Substitutions in a minibinder against a DUF3168 domain-containing protein

The target is a DUF3168 domain-containing protein from Actinomyces sp., and the binder is a minibinder of 88 residues. The site poses a mixed chemical problem. Target strands offer apolar side chains such as V60, L103 and V104, along with backbone groups that a binder strand can pair with. Around them lie polar or charged residues: N65, T102, T109 and the acid D68. A binder must cover the first kind of surface without leaving the second poorly matched. All structures and binding effects described here are computed; none has been measured.

Target sequence: MNAITQTRKLVQSRLREAELRAVDYEPDRLSTPQVVIGAGSPYLQQGETFSTDTLNLRLVCIAQNGPDYQVQRDIDEMIIKVTDVLAGIPQVQTYQVNAPMTLVAENFTAPAVEITTTITIERT

Starting binder sequence: SFFGNPPGGLLMLSRRQEEAVYEVWEEFKDKDLDLEKIIKAFKDKLGEESASSIVKALREMESKEEIRDFLKLVADRYKEDEEYRALQ

Predicted starting complex, target first:
């Protein structure tokens, strides 16, 4: 298993340990609430040393539809939970929470927030 | 299955982008959906940079039916949200 896949699975497993529904790849059907682990942009960058790279992940945190006040609360709760998980992973350098937006899929819309994170990976 | 966009696969729209979809839907809902005219309308309303994710999603759609479904889905949500806010 390569270092990129290992890192994505680590993040997924830590989110699941925090009782978040987390998927590592584009799901065929979206459930809510859910965290989708995607590739950041740029996805992979050369690290500061010859033995490391920087992996950027895009965590799309999808909340359940509902009244605005409940959605705001639910989004904020997801932000805290996800960022707490990331803060507990030693390889995570930084994370950033972008403004809440609307997720659009083929037959579905939902409130969502993107959390991007930068993670050090080892080349082996 | 998620309007195939950049790695990560999920289209995220700001409120301004949703409003633009609503406006384009109102302009085109009773017309033959010409992809290039719709793309031009988005670029005119949002500018090239803000329109780019929508344009990419539109170009990956396989049919006029998919384009119509996308525009209507987002426009209906925007209209519903605006009606709710008006009641507050």
């Amino acid at each position: 298993m390569n270092a990129i896949t290992q890192t994505r699975k680590l993040v997924q497993s830590r989110l699941r340990e925090a009782e978040l529904r987390a998927v590592d790849y584009e799901p065929d059907r979206l459930s809510t609430p859910q965290v989708v682990i995607g590739a950041g942009s740029p996805y992979l960058q050369q690290g500061e040393t010859f033995s490391t790279d920087t992996l950027n992940l895009r965590l799309v945190c999808i909340a359940q539809n509902g009244p605005d006040y409940q959605v705001q609360r639910d989004i904020d709760e997801m932000i805290i939970k996800v960022t707490d998980v990331l803060a507990g992973i030693p390889q995570v350098q930084t994370y950033q929470v972008n403004a809440p937006m609307t997720l659009v899929a083929e037959n579905f819309t939902a409130p969502a927030v993107e959390i991007t994170t930068t993670i050090t990976i080892e080349r082996t | 299955s998620f309007f195939g966009n950049p790695p990560g696969g999920l289209l995220m729209l700001s409120r301004r982008q949703e409003e633009a979809v609503y406006e384009v839907w109102e302009e085109f809902k009773d017309k033959d959906l010409d992809l290039e005219k719709i793309i031009k309308a988005f670029k005119d309303k949002l500018g090239e940079e803000s329109a780019s994710s929508i344009v990419k999603a539109l170009r990956e759609m396989e049919s006029k039916e998919e384009i119509r479904d996308f525009l209507k889905l987002v426009a209906d949500r925007y209209k519903e949200d605006e009606e709710y806010r008006a009641l507050q």

In the starting model, the binder's first strand (L11 to L13) pairs with the target strand holding T102 and V104. The loop before it, with F2, F3 and L10, lies over apolar target residues, and helix 4 adds F70, L73, V74, R77 and R85. This is the first parent sequence; a mutant replaces it only when predicted to bind better.

1. The first mutant is S1G+L13F, and it is predicted to bind far worse than the parent sequence, which is kept. In the parent, binder L13 pairs through its backbone with target T102 and its side chain lies against V104, while S1 hardly meets E26. The mutant's modelled interface is too uncertain to read. The larger ring at position 13 may fit poorly, but the two substitutions are not separated.

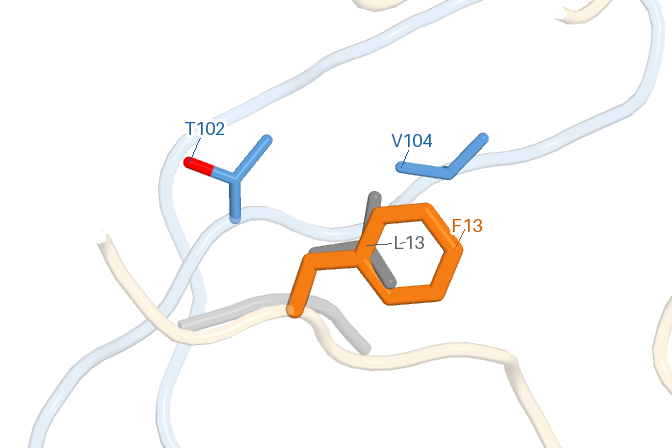
Close-up of L13F beside target residues T102 and V104, with the old side chain gray, the new one orange and the target blue. Throughout, dashed lines are the polar contacts of just the one model drawn; the text counts only contacts that most of the models share.

2. In the mutant L10F+E18V, predicted binding is improved, and this becomes the parent sequence. Binder L10, in the loop, touches target V36, V60 and L103; F10 reaches these and also E26, L30, I62 and A105, though the backbone hydrogen bond to R58 is no longer seen. In helix 1, V18 keeps E18's packing on T102 but loses its hydrogen bond. The larger apolar side chain at position 10 probably helps by covering more apolar surface, though the pair was tested only together.

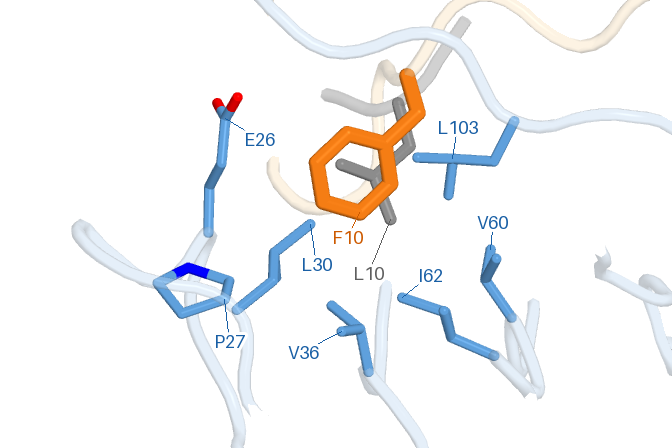
Close-up of L10F with target residues E26, P27, L30, V36, V60, I62 and L103.

3. L13D+F70W is predicted to weaken binding greatly, so the parent sequence stands. Both parent side chains, L13 in the strand and F70 in helix 4, lie against target V104. No trustworthy interface is modelled for the mutant. An acid facing apolar V104 is a likely problem, but the part played by W70 cannot be told from this pair.

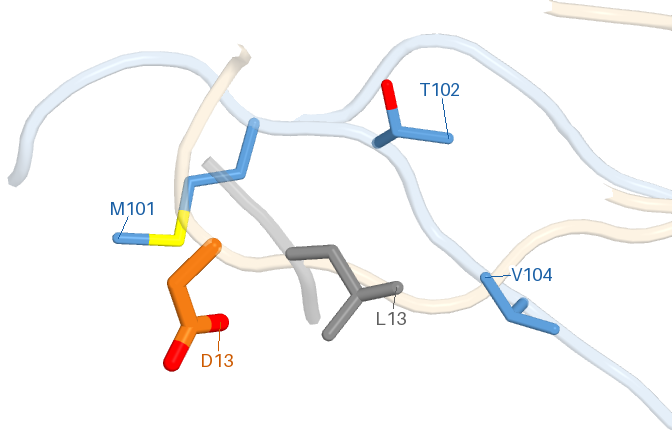
Close-up of L13D, laid onto the earlier design's pose, with target residues M101, T102 and V104.

4. With M12I+R85Q, predicted binding is again greatly reduced, and the parent sequence is retained. Binder M12, in the strand, fills a patch made by target V60, M101, L103 and A112; R85, in helix 4, forms a salt bridge with D68. Neutral Q85 cannot keep that charge pairing, which may contribute to the loss. The mutant's interface is not modelled with confidence, and the effect of I12 remains unseparated.

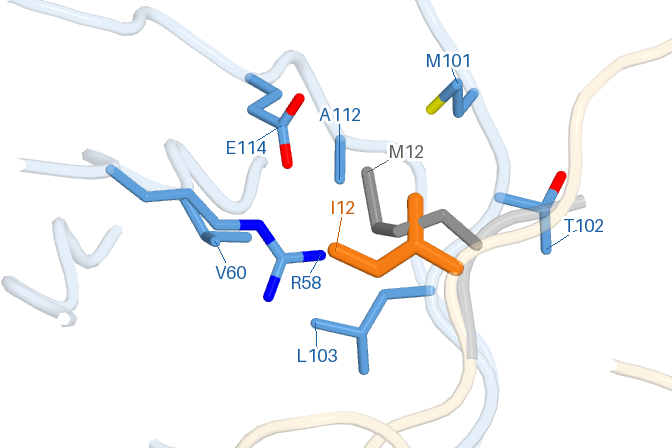
Close-up of M12I with target residues R58, V60, M101, T102, L103, A112 and E114.

5. The single substitution F3Y leaves predicted binding essentially unchanged, so the parent sequence stays in place. F3, in the binder's loop, rests on target V104 and A105, whereas Y3 makes no lasting contact with the target. Y84 also loses its contact with G66. The lack of a penalty suggests that the contacts of F3 contribute little.

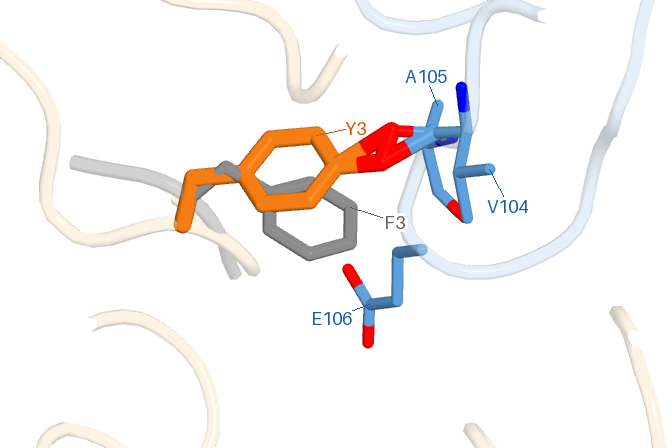
Close-up of F3Y with target residues V104, A105 and E106.

6. The triple mutant F10V+L73Q+Y84F is predicted to bind far worse than the parent sequence, which is kept. V10 retains only L103 from the broad set of target residues that F10 covers. In helix 4, the Q73 side chain gains hydrogen bonds to the backbone of A105, N107 and F108 but loses L73's packing on F108, and F84 keeps P67 but not G66. The smaller side chain at position 10 plausibly costs apolar contact, although the three effects cannot be divided.

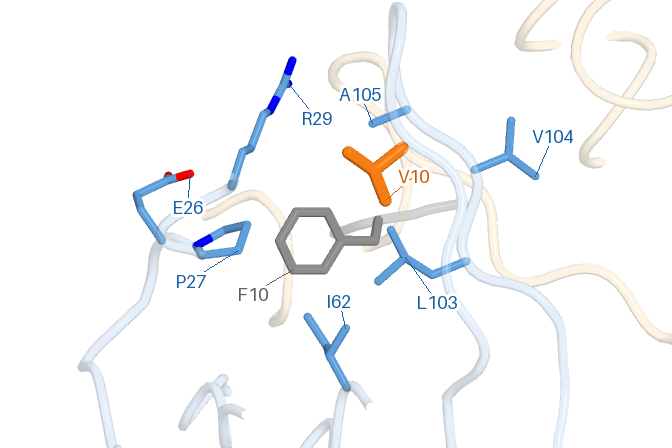
Close-up of F10V with target residues E26, P27, R29, I62, L103, V104 and A105.

7. For R77K, predicted binding is unchanged, and the parent sequence remains. Both side chains, in helix 4 of the binder, hydrogen-bond to target N65 and pack on T109; K77 adds T102 while losing the packing on N65. Lysine probably substitutes well because it is also long and positively charged.

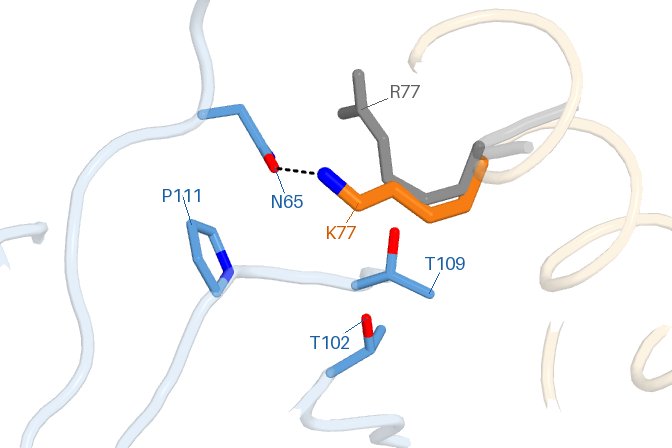
Close-up of R77K with target residues N65, T102, T109 and P111.

8. M12G is predicted to weaken binding severely, and the parent sequence is not replaced. In the strand, M12 packs on target V60, M101, L103 and A112, while G12 only grazes M101 and T102. F10 also loses E26, and L73 loses N107. Glycine has no side chain to fill this apolar patch, which likely accounts for much of the loss.

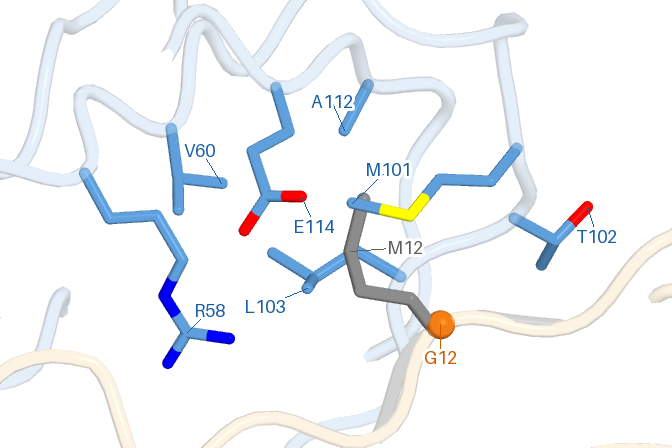
Close-up of M12G with target residues R58, V60, M101, T102, L103, A112 and E114.

9. S1N+S14R+L73Q gives reduced predicted binding, so the parent sequence carries on. N1, like S1, makes only slight contact with target E26. R14 packs on M101, which S14 hardly met, and Q73 keeps L73's packing on N107, F108 and T109 while its side chain hydrogen-bonds to the backbone of A105, N107 and F108. Elsewhere, F3 loses V104 and F10 loses E26. The local gains do not explain the poorer result, and no single substitution can be blamed.

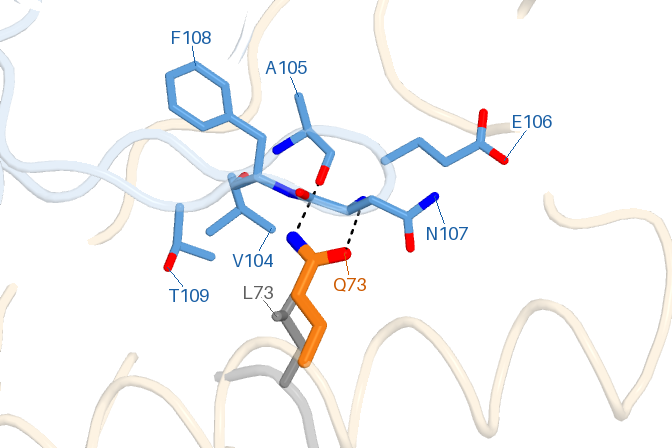
Close-up of L73Q with target residues V104, A105, E106, N107, F108 and T109.

10. The mutant L11F is predicted to bind far worse, leaving the parent sequence as it was. Both L11 and F11, in the strand, pair through the backbone with target V104 and pack on it. The changes lie elsewhere: F2 gains E26, but F3 loses V104, F10 loses E26 and Y84 loses G66. The ring's extra bulk may disturb its surroundings, yet the contacts do not fully account for so large an effect.

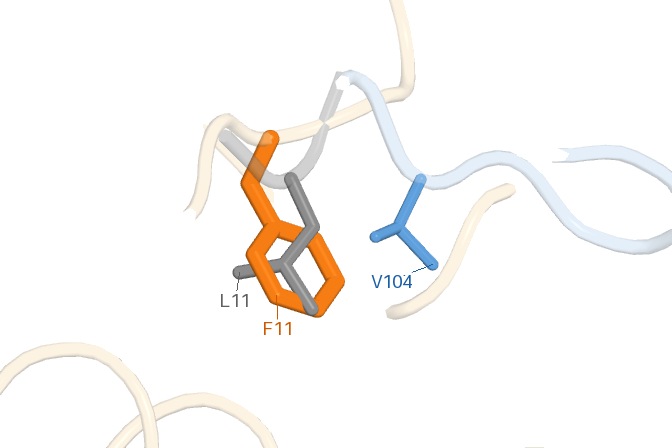
Close-up of L11F with target residue V104.

11. When L73T is made alone, predicted binding falls sharply, and the parent sequence is kept. L73, in helix 4, packs on target N107, F108 and T109; T73 keeps only N107. Y84 also loses G66. Threonine is smaller and more polar than leucine, so lost apolar cover is a reasonable explanation.

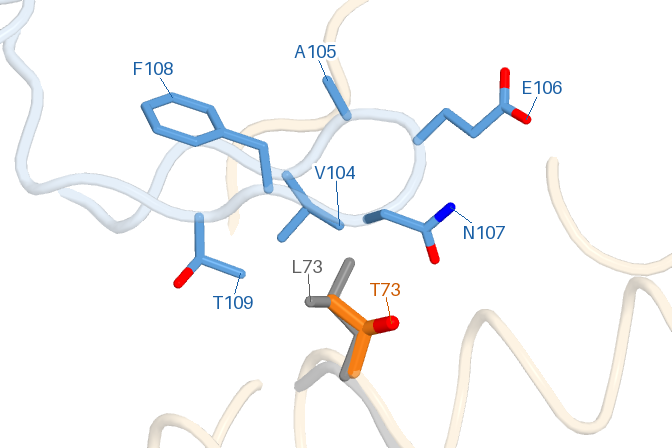
Close-up of L73T with target residues V104, A105, E106, N107, F108 and T109.

12. E19R is predicted to strengthen binding, and the mutant becomes the new parent sequence. Position 19 is in helix 1 of the binder, and neither E19 nor R19 has a steady contact with the target. The modelled pose shifts, and F3 leaves V104 and A105. The substitution reverses a charge, but the contacts do not show why this helps.

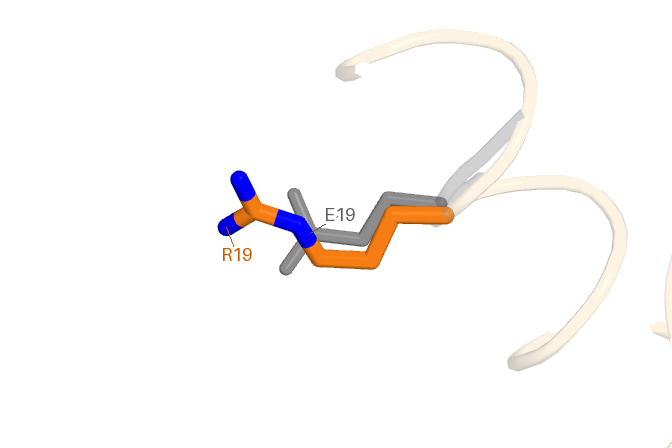
Close-up of E19R, with no target residue near enough to be drawn.

13. F3I+L13I leaves predicted binding about where it was, so the parent sequence holds. In the shifted pose, F3 only grazes target A39, while I3 packs on V36 and F2 gains A39. I13 keeps both the backbone pairing with T102 and the packing on V104 that L13 provides. Isoleucine is apolar and similar in size to leucine, which may be why position 13 accepts it.

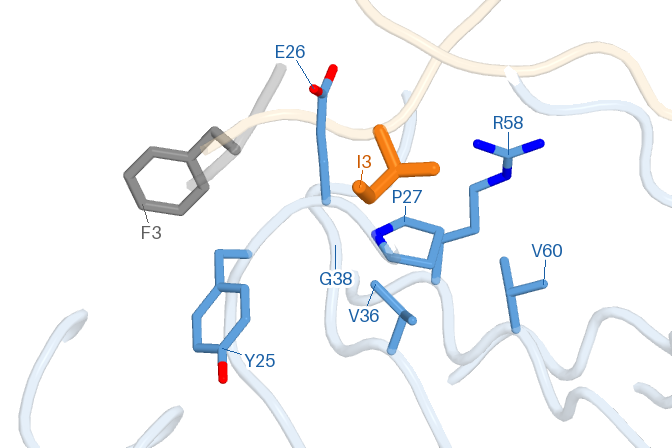
Close-up of F3I, with the old binder laid onto the new pose, and target residues Y25, E26, P27, V36, G38, R58 and V60.

14. L13D, now made alone, is predicted to bind far worse than the parent sequence, which stays. L13 offers target V104 an apolar side chain and pairs with T102 through its backbone; with D13, no interface is modelled reliably. A negative charge is probably unwelcome beside V104. This isolates a large penalty for D13, while the effect of W70 in the earlier pair remains unknown.

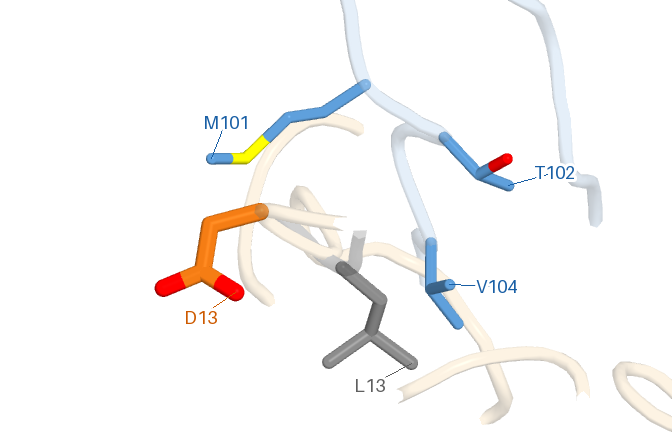
Close-up of L13D alone, laid onto the earlier design's pose, with target residues M101, T102 and V104.

15. For R77F+Y84M, predicted binding is greatly reduced, and the parent sequence is retained. F77 packs on target T102 and T109 but loses R77's hydrogen bond to N65, and M84 loses Y84's packing on G66 and P67. R15 also gives up its salt bridge with D68, while binder D81 brings a like charge near that acid. Losing polar and charge pairing probably hurts, but the two substitutions are not separated.

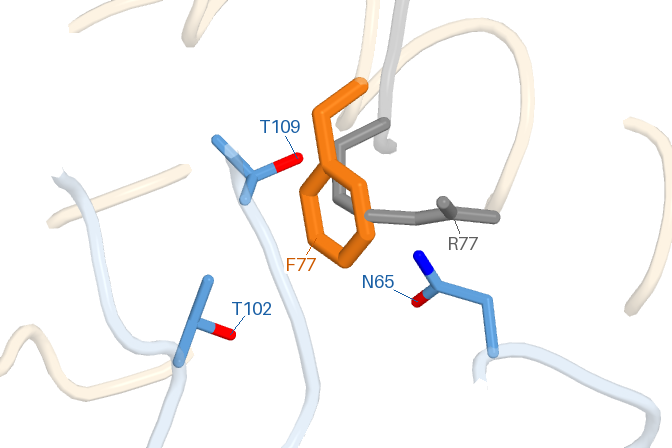
Close-up of R77F with target residues N65, T102 and T109.

16. M12L+K56E+R77K is predicted to bind better, and it becomes the parent sequence. L12 packs on target V60, M101, L103 and E114, while M12 meets M101, L103 and A112. K77 keeps the hydrogen bond to N65, and position 56, in helix 3, touches nothing on the target in either form. The pose shifts and R15 loses its salt bridge with D68. Leucine suits the apolar patch, but the gain belongs to the trio as tested.

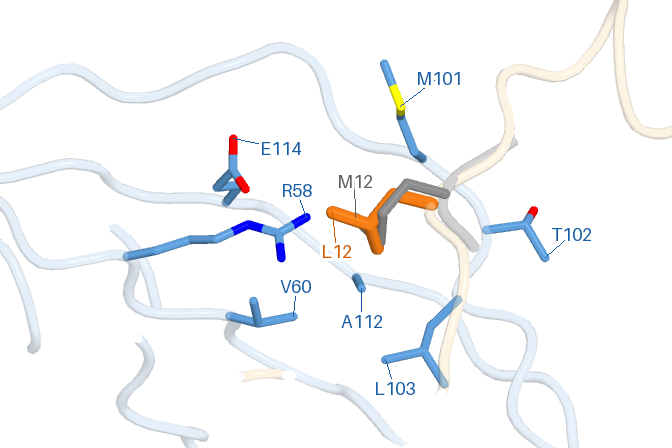
Close-up of M12L with target residues R58, V60, M101, T102, L103, A112 and E114.

17. Y84R gives reduced predicted binding, so the parent sequence is unchanged. Y84, in helix 4, packs on target P67, whereas R84 only brushes G66 and P67; F10 also loses P27. An aromatic ring is probably a better partner for proline than a charged chain here.

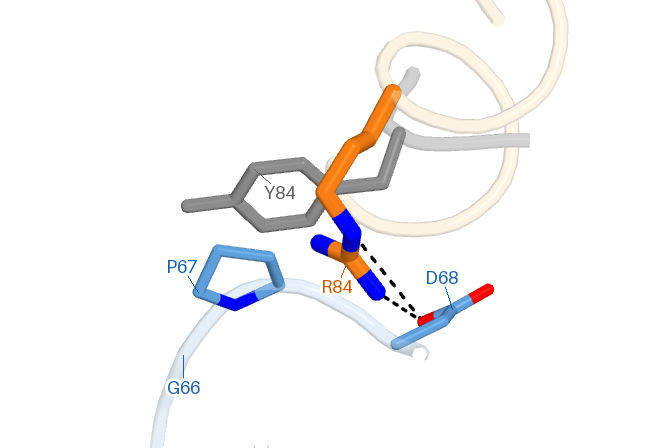
Close-up of Y84R with target residues G66, P67 and D68.

The best design overall is therefore the parent sequence left standing, the mutant that introduced M12L+K56E+R77K. With L10F, E18V and E19R carried forward, it is predicted to bind far better than the starting design.

Final binder sequence: SFFGNPPGGFLLLSRRQVRAVYEVWEEFKDKDLDLEKIIKAFKDKLGEESASSIVEALREMESKEEIRDFLKLVADKYKEDEEYRALQ

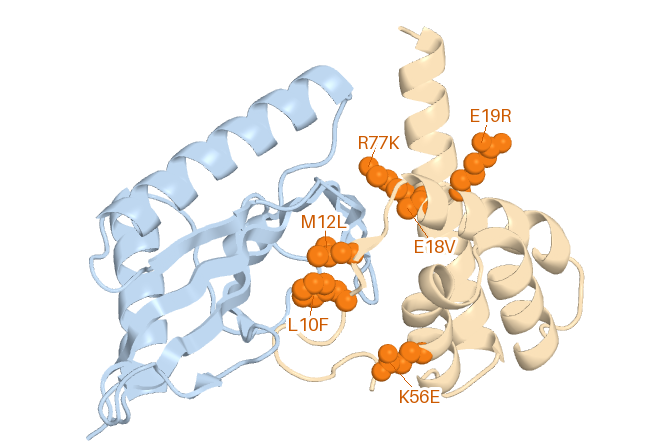
The whole final complex, with the target pale blue, the binder pale orange and the side chains that differ from the start shown as orange spheres.

What this target wants from a binder, as far as the predictions go, is an apolar strand framed by selected polar contacts. Positions 11 and 13 favor leucine beside target V104: F11 and D13 each carry a large predicted penalty alone, F13 fails in a pair, and I13 is tolerated alongside I3. Position 12 needs an apolar side chain for the patch around M101 and L103. Glycine is clearly disfavored, leucine appears in an improved trio, and isoleucine is unresolved because it was tested only with R85Q.

Phenylalanine at position 10 is favored by its broad apolar contact, though never tested alone. Position 73 favors leucine against N107, F108 and T109; threonine is poor by itself, and glutamine appears only in weakened combinations despite its added hydrogen bonds. At position 77, a long, positively charged side chain can reach N65, and lysine matches arginine. Position 84 favors an aromatic ring against P67 over arginine. Keeping R85 opposite D68 is sensible chemistry, but its separate value is untested.

Position 3 is permissive, so contact there need not be pursued at the expense of the strand. Position 19 is a caution of another kind: R19 improves the prediction without touching the target, and the contacts leave the reason open. Above all, the predictions favor avoiding charge beside V104, lost side-chain volume at positions 12 and 73, and the assumption that an added contact always means a better binder.